Designing an antibody Fv against a bacterial HIRAN domain-containing protein

Target sequence: MYEPSRVLLSFHIAGFQYADGALVLGDLKAGDKLTLCAERDNPHDPEAVAIYYGKTKLGYVPGNEVGPLSLMMYYGHEDVFEARVQQVAPERSPWHQVRVGLYVVDAR

Starting Fv, numbered sequentially along each chain (H: marks heavy, L: light, and target residues have no prefix): VH: EVQLVQSGAEVKKPGSSVKVSCKASGYTITKLGTHWVRQAPGQGLEWIGEINPAWDYTNYNQKFKDRATLTVDKSTSTAYMELSSLRSEDTAVYYCARTSPPELYPISLDIWGQGTLVTVSS VL: DIQMTQSPSSVSASVGDRVTITCKASQGISYYLAWYQQKPGKSPKLLIYAASYLASGVPSRFSDSGSGTDFTLTISSLQPEDFATYFCQQSYDDVLTFGGGTKVEIK

Predicted starting complex, target first:
């Protein structure tokens, strides 16, 4: 059986210091699932993909990383991957506190 | 208009302290990090530290850890950098700078104050 | 601390010249790099962020290439207002460090 563990991307959440992550930082743990939301009307980047923990916006997939992901989401292929908290480091500067992994999943 | 306006030049004696102010306008100072950077005459840029009030976070260059204190007064929208036990080597222009707001990218310092010359002489 | 080494320390050039400035990090910093321009008597001005993107109002003759440890700032056709000192800066670490600077001067 093929295991769905391949990492597509790993990054610090961009803009974490400007979003609502401080409200939930104490609750975030490695392995927690995150929700991705394309923001096609984002004035800074129409490819922008926001990252949520429940209803709390944590920030964005970095612009340097987002192109292929945004394209896959535009064509409706988001079900082949999932976003999870990879690391939480509350002692670091806010922009380095949360790493996210984007993983390939087996959709069987 | 977003800007950072710093206090005026200071002349100090060795062993004393200086406190430089940095008044923010056009944004909420407590929502973004403020960095302090100095530049000795004819020299490059040296990072002193950062304060981010929203996260109750302060970090210092190890070189300054025992002598520098960063604070923010939200009621006046003003950041402060205090440097104690001054020496002649501390003669420099001191800048405050804001972390960048392009939410999609790693941070950078997008708005800088005009600089404050601190001269330490006997 | 991550050390940032810039070269050259100065460049003499004429208006219209192509100018390249290199910045090398002592370890991998991915795309966590910014470039600043500083004119005499002025504060630094953000030029490029995230190793590729122009700050607002920065003309397209400025560009960055590279990732990881080796980065290059290019000015494709030097203009009179571009004579300044340029600094790179990493934000990969919580302790920010700058390159030593490159002064671009009139030949």
């Amino acid at each position: 059986m093929y295991e769905p563990s391949r990492v597509l991307l790993s990054f610090h959440i961009a803009g974490f210091q400007y979003a609502d992550g401080a409200l939930v930082l104490g609750d975030l743990k490695a392995g927690d699932k995150l929700t991705l939301c394309a923001e096609r009307d984002n004035p800074h980047d129409p490819e922008a993909v926001a990252i949520y923990y429940g209803k709390t916006k944590l920030g964005y997939v970095p612009g340097n990383e987002v192109g292929p992901l945004s394209l896959m989401m535009y064509y409706g292929h988001e079900d082949v991957f999932e976003a999870r908290v990879q690391q939480v480091a509350p002692e670091r500067s806010p922009w380095h506190q949360v790493r996210v992994g984007l993983y390939v999943v087996d959709a069987r | 208009e977003v800007q950072l306006v710093q206090s005026g030049a200071e002349v100090k004696k060795p062993g004393s302290s200086v406190k430089v102010s940095c008044k923010a306008s056009g944004y909420t100072i407590t929502k973004l990090g403020t960095h302090w950077v100095r530049q000795a005459p004819g020299q490059g840029l040296e990072w002193i530290g950062e304060i981010n009030p929203a996260w109750d976070y302060t970090n210092y260059n190890q070189k300054f850890k025992d002598r520098a204190t960063l604070t923010v007064d939200k009621s006046t929208s003003t950041a402060y950098m205090e440097l104690s036990s001054l020496r002649s080597e501390d003669t420099a222009v001191y800048y405050c700078a804001r972390t960048s707001p392009p939410e999609l990218y790693p941070i950078s310092l997008d708005i800088w104050g005009q600089g404050t010359l601190v001269t330490v002489s006997s | 601390d991550i050390q940032m080494t810039q070269s050259p320390s100065s460049v003499s050039a004429s208006v219209g010249d192509r100018v390249t400035i290199t910045c090398k990090a002592s370890q991998g910093i991915s795309y966590y790099l910014a470039w600043y321009q500083q004119k005499p008597g002025k504060s630094p001005k953000l030029l490029i962020y995230a190793a590729s993107y122009l700050a607002s109002g920065v003309p397209s003759r400025f560009s960055d290439s590279g990732s990881g440890t080796d980065f290059t700032l290019t000015i494709s056709s030097l203009q009179p207002e571009d004579f300044a000192t340029y600094f790179c800066q990493q934000s990969y670490d919580d302790v920010l460090t700058f390159g030593g600077g490159t002064k671009v001067e009139i030949k």

All structures and binding outcomes described here are computed predictions, not measurements.

1. What happens with L to I at position H:104 and I to M at H:107? Prediction: the variant scores below the starting design, which remains the reference. In the reference, these third heavy loop residues reach separate patches. H:L104 rests against target D45, A48 and Y60 and forms a backbone hydrogen bond with G63, while H:I107 meets W95. The variant cannot be placed reliably, so neither replacement can be singled out.

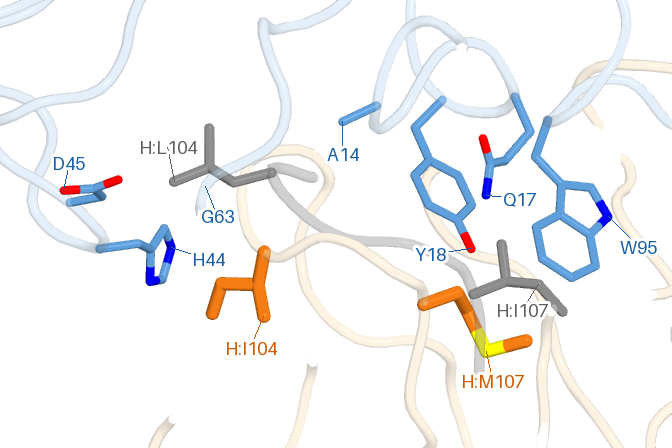
L to I at H:104 and I to M at H:107 near target D45, G63 and W95, with old side chains gray, new ones orange and target residues blue. Here and below, any dashes link polar atoms that lie close in one sampled model; the text counts only contacts that most of the models share.

2. How does L to T at H:104 fare alongside S to T at L:91? Prediction: affinity is much lower. L:S91 normally bonds through its backbone to target H96, but the new contacts are uncertain. Threonine is short and branches next to the backbone, so it may reach too little of the Y60 patch at H:104 or crowd the loop at L:91.

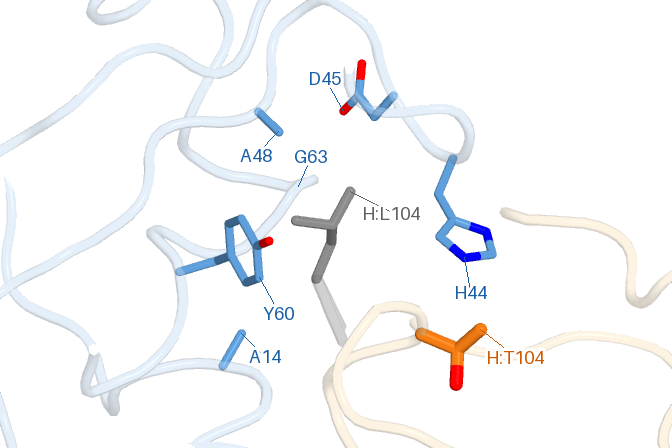
L to T at H:104, laid onto the earlier pose beside target D45, A48 and Y60.

3. What follows from P to I at H:101, E to V at H:103 and Y to K at L:31? Prediction: the combination is strongly deleterious. In the reference, both heavy residues touch target Y18, and H:E103 also meets G15 and Y60. L:Y31 lies against target P62, N64 and E65, hydrogen bonding to E65. Losing that ring and hydroxyl is one plausible cost, though no dependable model of the complex emerges.

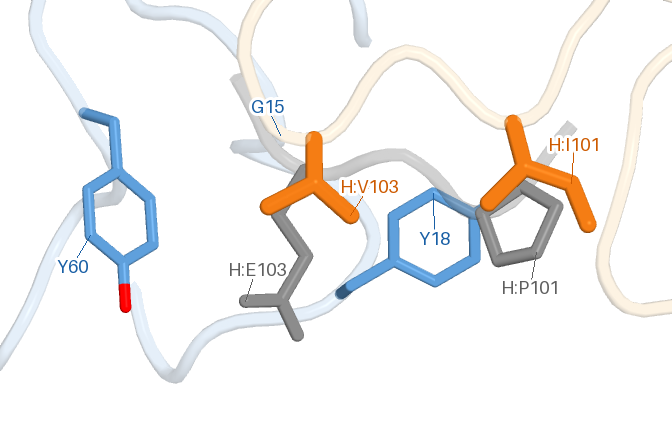
E to V at H:103 and P to I at H:101, with target G15, Y18 and Y60.

4. What does I to P at H:107 do alone? Prediction: affinity decreases sharply. The isoleucine leans on target W95, while the proline variant has no clear binding arrangement. Proline restricts the backbone and removes an amide hydrogen, which may disturb the loop in this particular sequence.

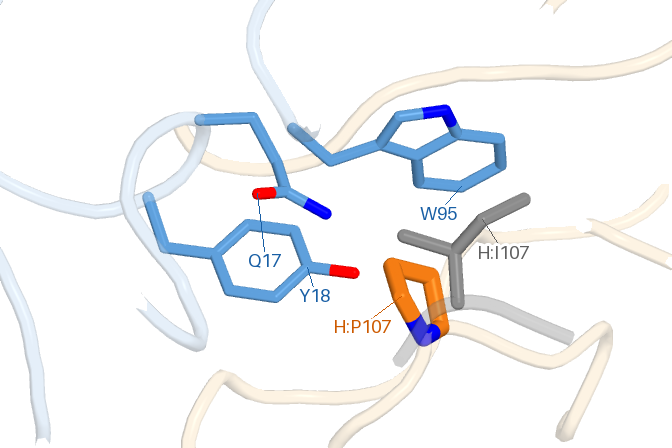
I to P at H:107, with target Q17, Y18 and W95.

5. What about L to R at H:104? Prediction: affinity is higher, and this variant becomes the reference. Arginine keeps leucine's packing against target D45, A48 and Y60 and its backbone bond to G63, and adds a salt bridge to D45. It probably suits this patch because its long stem supplies nonpolar contact while its positive tip pairs with the acid.

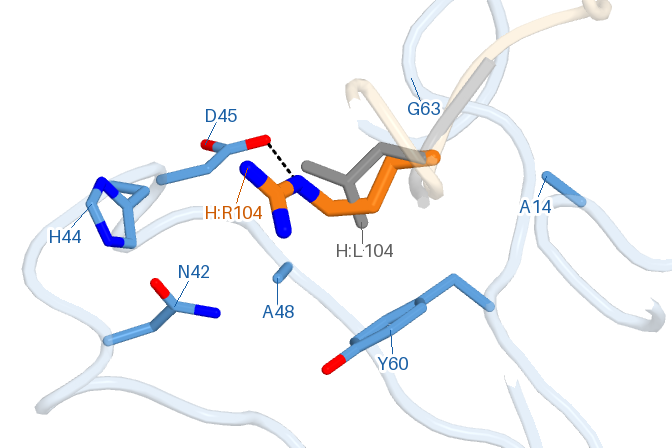
L to R at H:104, with target D45, A48, Y60 and G63.

6. How does the design respond to Y to T at H:57 and D to S at L:94? Prediction: it scores far below the reference. H:Y57 covers target R92, S93 and P94 and hydrogen bonds to S93. L:D94 forms a salt bridge with target R92 and hydrogen bonds to S93 and H96. The variant's placement is unresolved, but removing both a ring and a charge probably loosens the hold on this target loop.

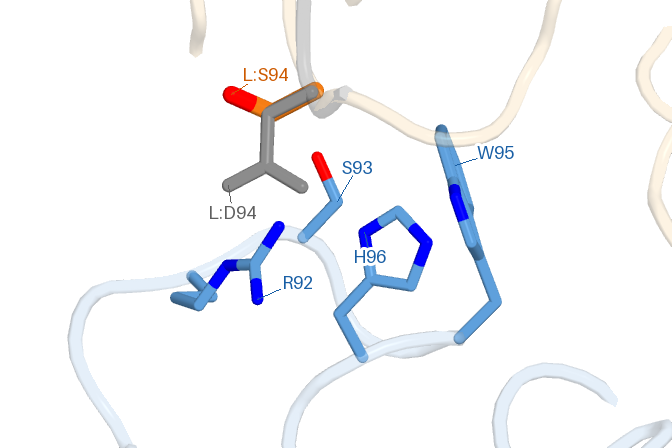
D to S at L:94, laid onto the earlier pose beside target R92, S93 and H96.

7. What comes of Y to K at H:105 with I to V at H:107? Prediction: a large decrease in affinity. H:Y105 sits against target G63, and H:I107 against W95. Lysine lacks a flat ring to lay over glycine, and valine offers less nonpolar surface than isoleucine. Either could matter, but the modelled complex is too uncertain to tell.

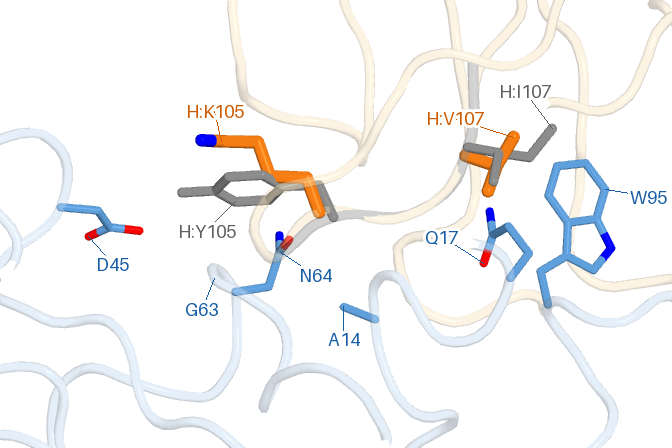
Y to K at H:105 and I to V at H:107, with target G63, N64 and W95.

8. What is the effect of P to F at H:102 and Y to N at L:32? Prediction: the pair scores far above the reference, and both replacements are carried forward. Position H:102 makes no lasting target contact before or after. L:Y32 only grazes target H12 and H96 in the reference, and asparagine holds no steady contact there. Meanwhile, H:E103 loses its packing against target Y18. These contacts do not explain the gain.

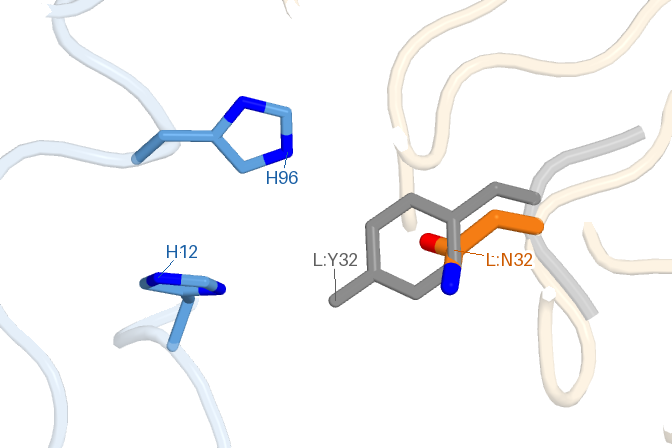
Y to N at L:32, with target H12 and H96.

9. Where do R to I at H:104, Y to R at H:105 and D to Y at L:93 lead? Prediction: affinity is much lower. Isoleucine cannot keep the salt bridge to target D45, and the ring over G63 is also removed. L:D93 only brushes target R92 and H96, so the heavy replacements seem likelier causes, although there is no trustworthy structure to check.

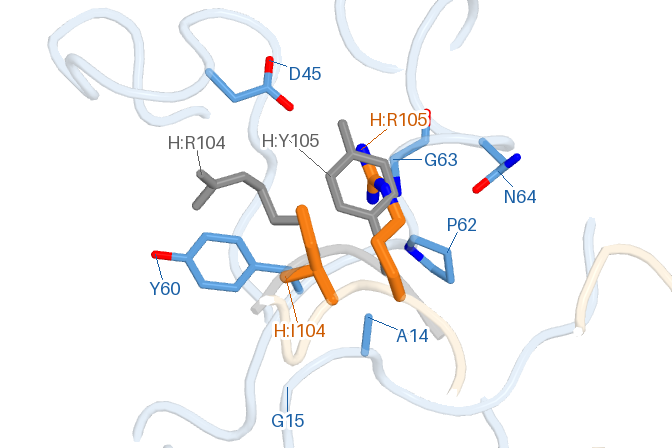
R to I at H:104 and Y to R at H:105, laid onto the earlier pose beside target D45, Y60 and G63.

10. What happens with W to I at H:55 and E to Y at H:103? Prediction: together they are strongly deleterious. H:W55 spans target F16, Q17, A22, P94 and Q97 and hydrogen bonds to the Q17 backbone, whereas isoleucine merely touches Q17 and P94. H:Y103 keeps the G15 and Y60 contacts and adds Y18, and H:Y105 gains N64. However, H:S100 loses its bond to Y18 and L:Y31 its contact with P62. Losing the broad tryptophan ring is a likely cost, though it is not tested alone.

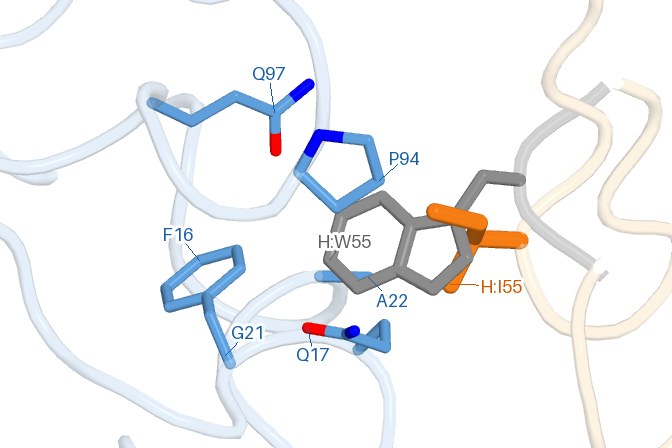
W to I at H:55, with target F16, Q17, A22, P94 and Q97.

11. What does I to P at H:107 do in the current reference? Prediction: it is about neutral, and the reference stays. Proline rests on target W95 as isoleucine does, while H:Y57 loses its hydrogen bond to the S93 side chain. The contrast with trial 4 suggests that H:R104, H:F102 and L:N32, singly or together, change what the loop tolerates.

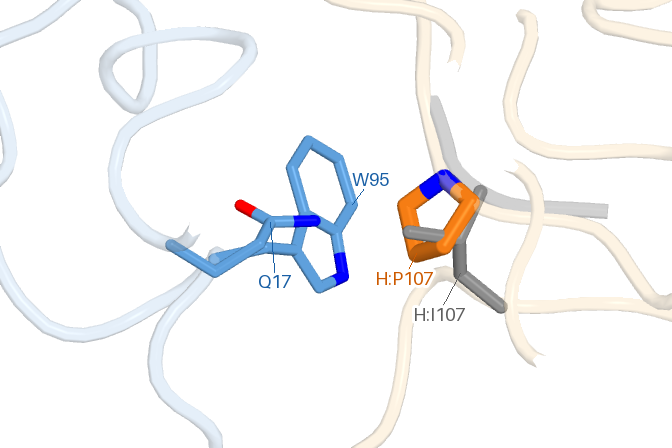
I to P at H:107, with target Q17 and W95.

12. How do K to R at H:31 and E to L at H:103 fare? Prediction: affinity decreases greatly. H:K31 has only glancing contact with target Y18, while H:E103 lies against Y60 and bonds backbone to backbone with G15. Leucine could in principle keep both interactions, and with the variant's position in doubt, the contacts leave the loss unexplained.

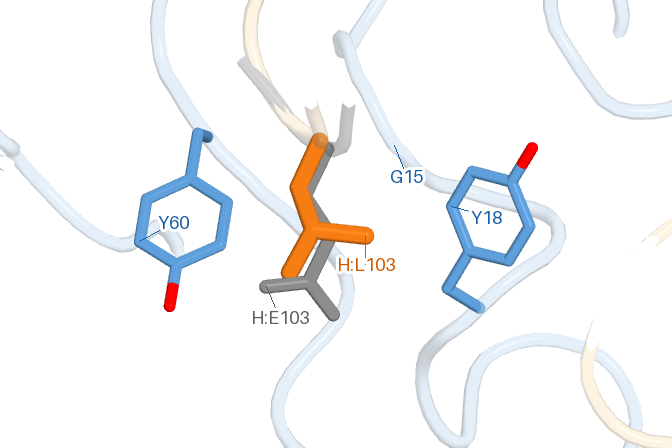
E to L at H:103, with target G15, Y18 and Y60.

13. What about S to R at L:91 with Y to D at L:92? Prediction: this scores far below the reference. L:S91 lightly touches target W95 and H96, and the L:Y92 backbone bonds to H96. No convincing bound arrangement results. A bulky arginine may crowd this spot, or aspartate may shift the loop that presents the bond.

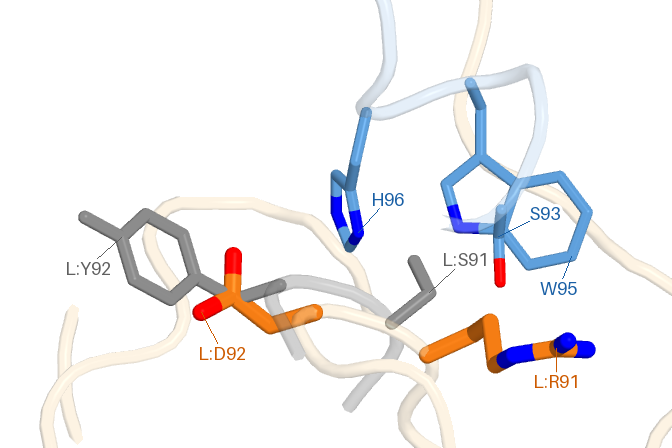
S to R at L:91 and Y to D at L:92, with target S93, W95 and H96.

14. What follows from K to L at H:31, N to F at H:52 and R to H at H:104? Prediction: affinity is lower. Position H:31 still just skims target Y18. H:N52 scarcely reaches target Q17 and P94, whereas phenylalanine presses against Q17, Y18 and W95. H:H104 keeps its contacts with Y60 and G63, but loses A48 and trades the D45 salt bridge for a hydrogen bond. Histidine is mostly uncharged, and that trade may outweigh the added packing.

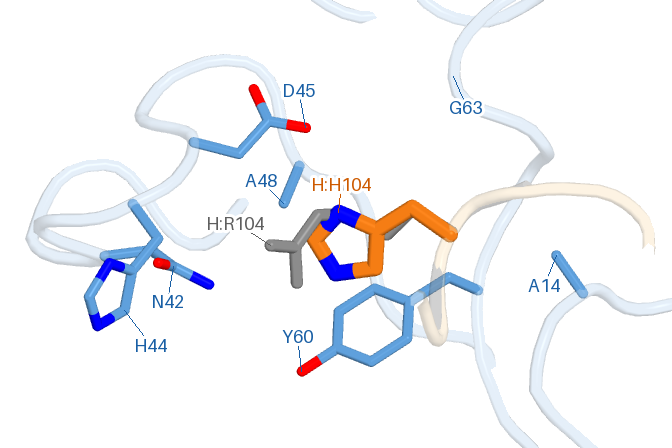
R to H at H:104, with target D45, A48, Y60 and G63.

15. What comes of T to D at H:99, E to K at H:103 and I to P at H:107? Prediction: the combination is beneficial and becomes the reference. Position H:99 stays at the fringe of target Y18, lysine preserves the G15 bond and Y60 packing, and proline still meets W95. H:P106 gains contact with W95 as H:E50 loses it, and H:Y57 loses its bond to the S93 side chain. Lysine may suit a region containing acidic target D45 and E47, but it makes no salt bridge to them, and no single replacement can take the credit.

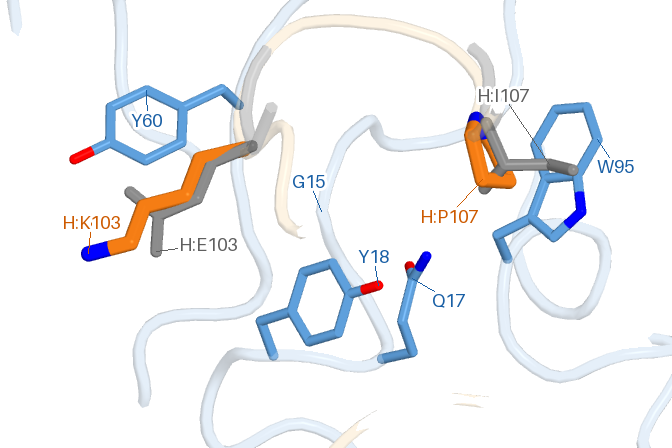
E to K at H:103 and I to P at H:107, with target G15, Y60 and W95.

The best design overall is that of trial 15, with much higher predicted affinity than the start. It carries H:D99, H:F102, H:K103, H:R104, H:P107 and L:N32.

Final sequence: VH: EVQLVQSGAEVKKPGSSVKVSCKASGYTITKLGTHWVRQAPGQGLEWIGEINPAWDYTNYNQKFKDRATLTVDKSTSTAYMELSSLRSEDTAVYYCARDSPFKRYPPSLDIWGQGTLVTVSS VL: DIQMTQSPSSVSASVGDRVTITCKASQGISYNLAWYQQKPGKSPKLLIYAASYLASGVPSRFSDSGSGTDFTLTISSLQPEDFATYFCQQSYDDVLTFGGGTKVEIK

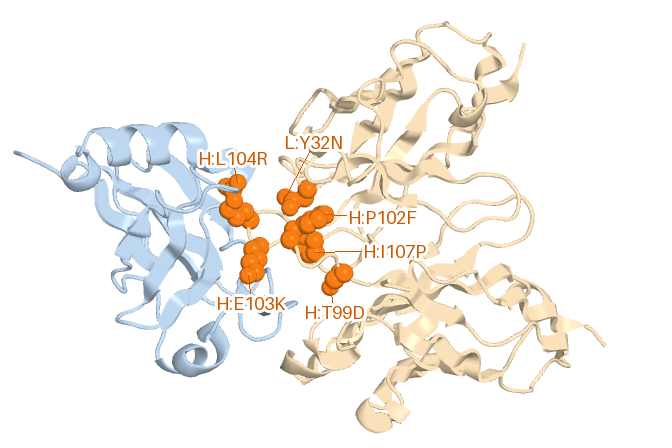
The final complex, with the target pale blue, the binder pale orange and side chains that differ from the start as orange spheres.

Against this target, the predictions favor a long, positive side chain at H:104, where arginine pairs with target D45 and lies against A48 and Y60. This is the only gain traced to a single replacement. The backbones of H:103 and H:104 hold target G15 and G63, with lysine or glutamate accepted at H:103. Target W95 takes a nonpolar partner at H:107, either isoleucine or, in a suitable surrounding sequence, proline.

Evidence from combined replacements favors keeping aromatic rings at H:W55 by target Q17 and P94, H:Y57 along R92 to P94, H:Y105 over G63 and L:Y31 by E65. It also favors acidic L:D94 opposite target R92, and small L:S91 with L:Y92 beside H96. H:F102 and L:N32 are favored as a pair despite lacking steady target contact. The predictions disfavor combinations that strip those rings, remove the charges facing D45 and R92, or put valine, leucine or tyrosine at H:103.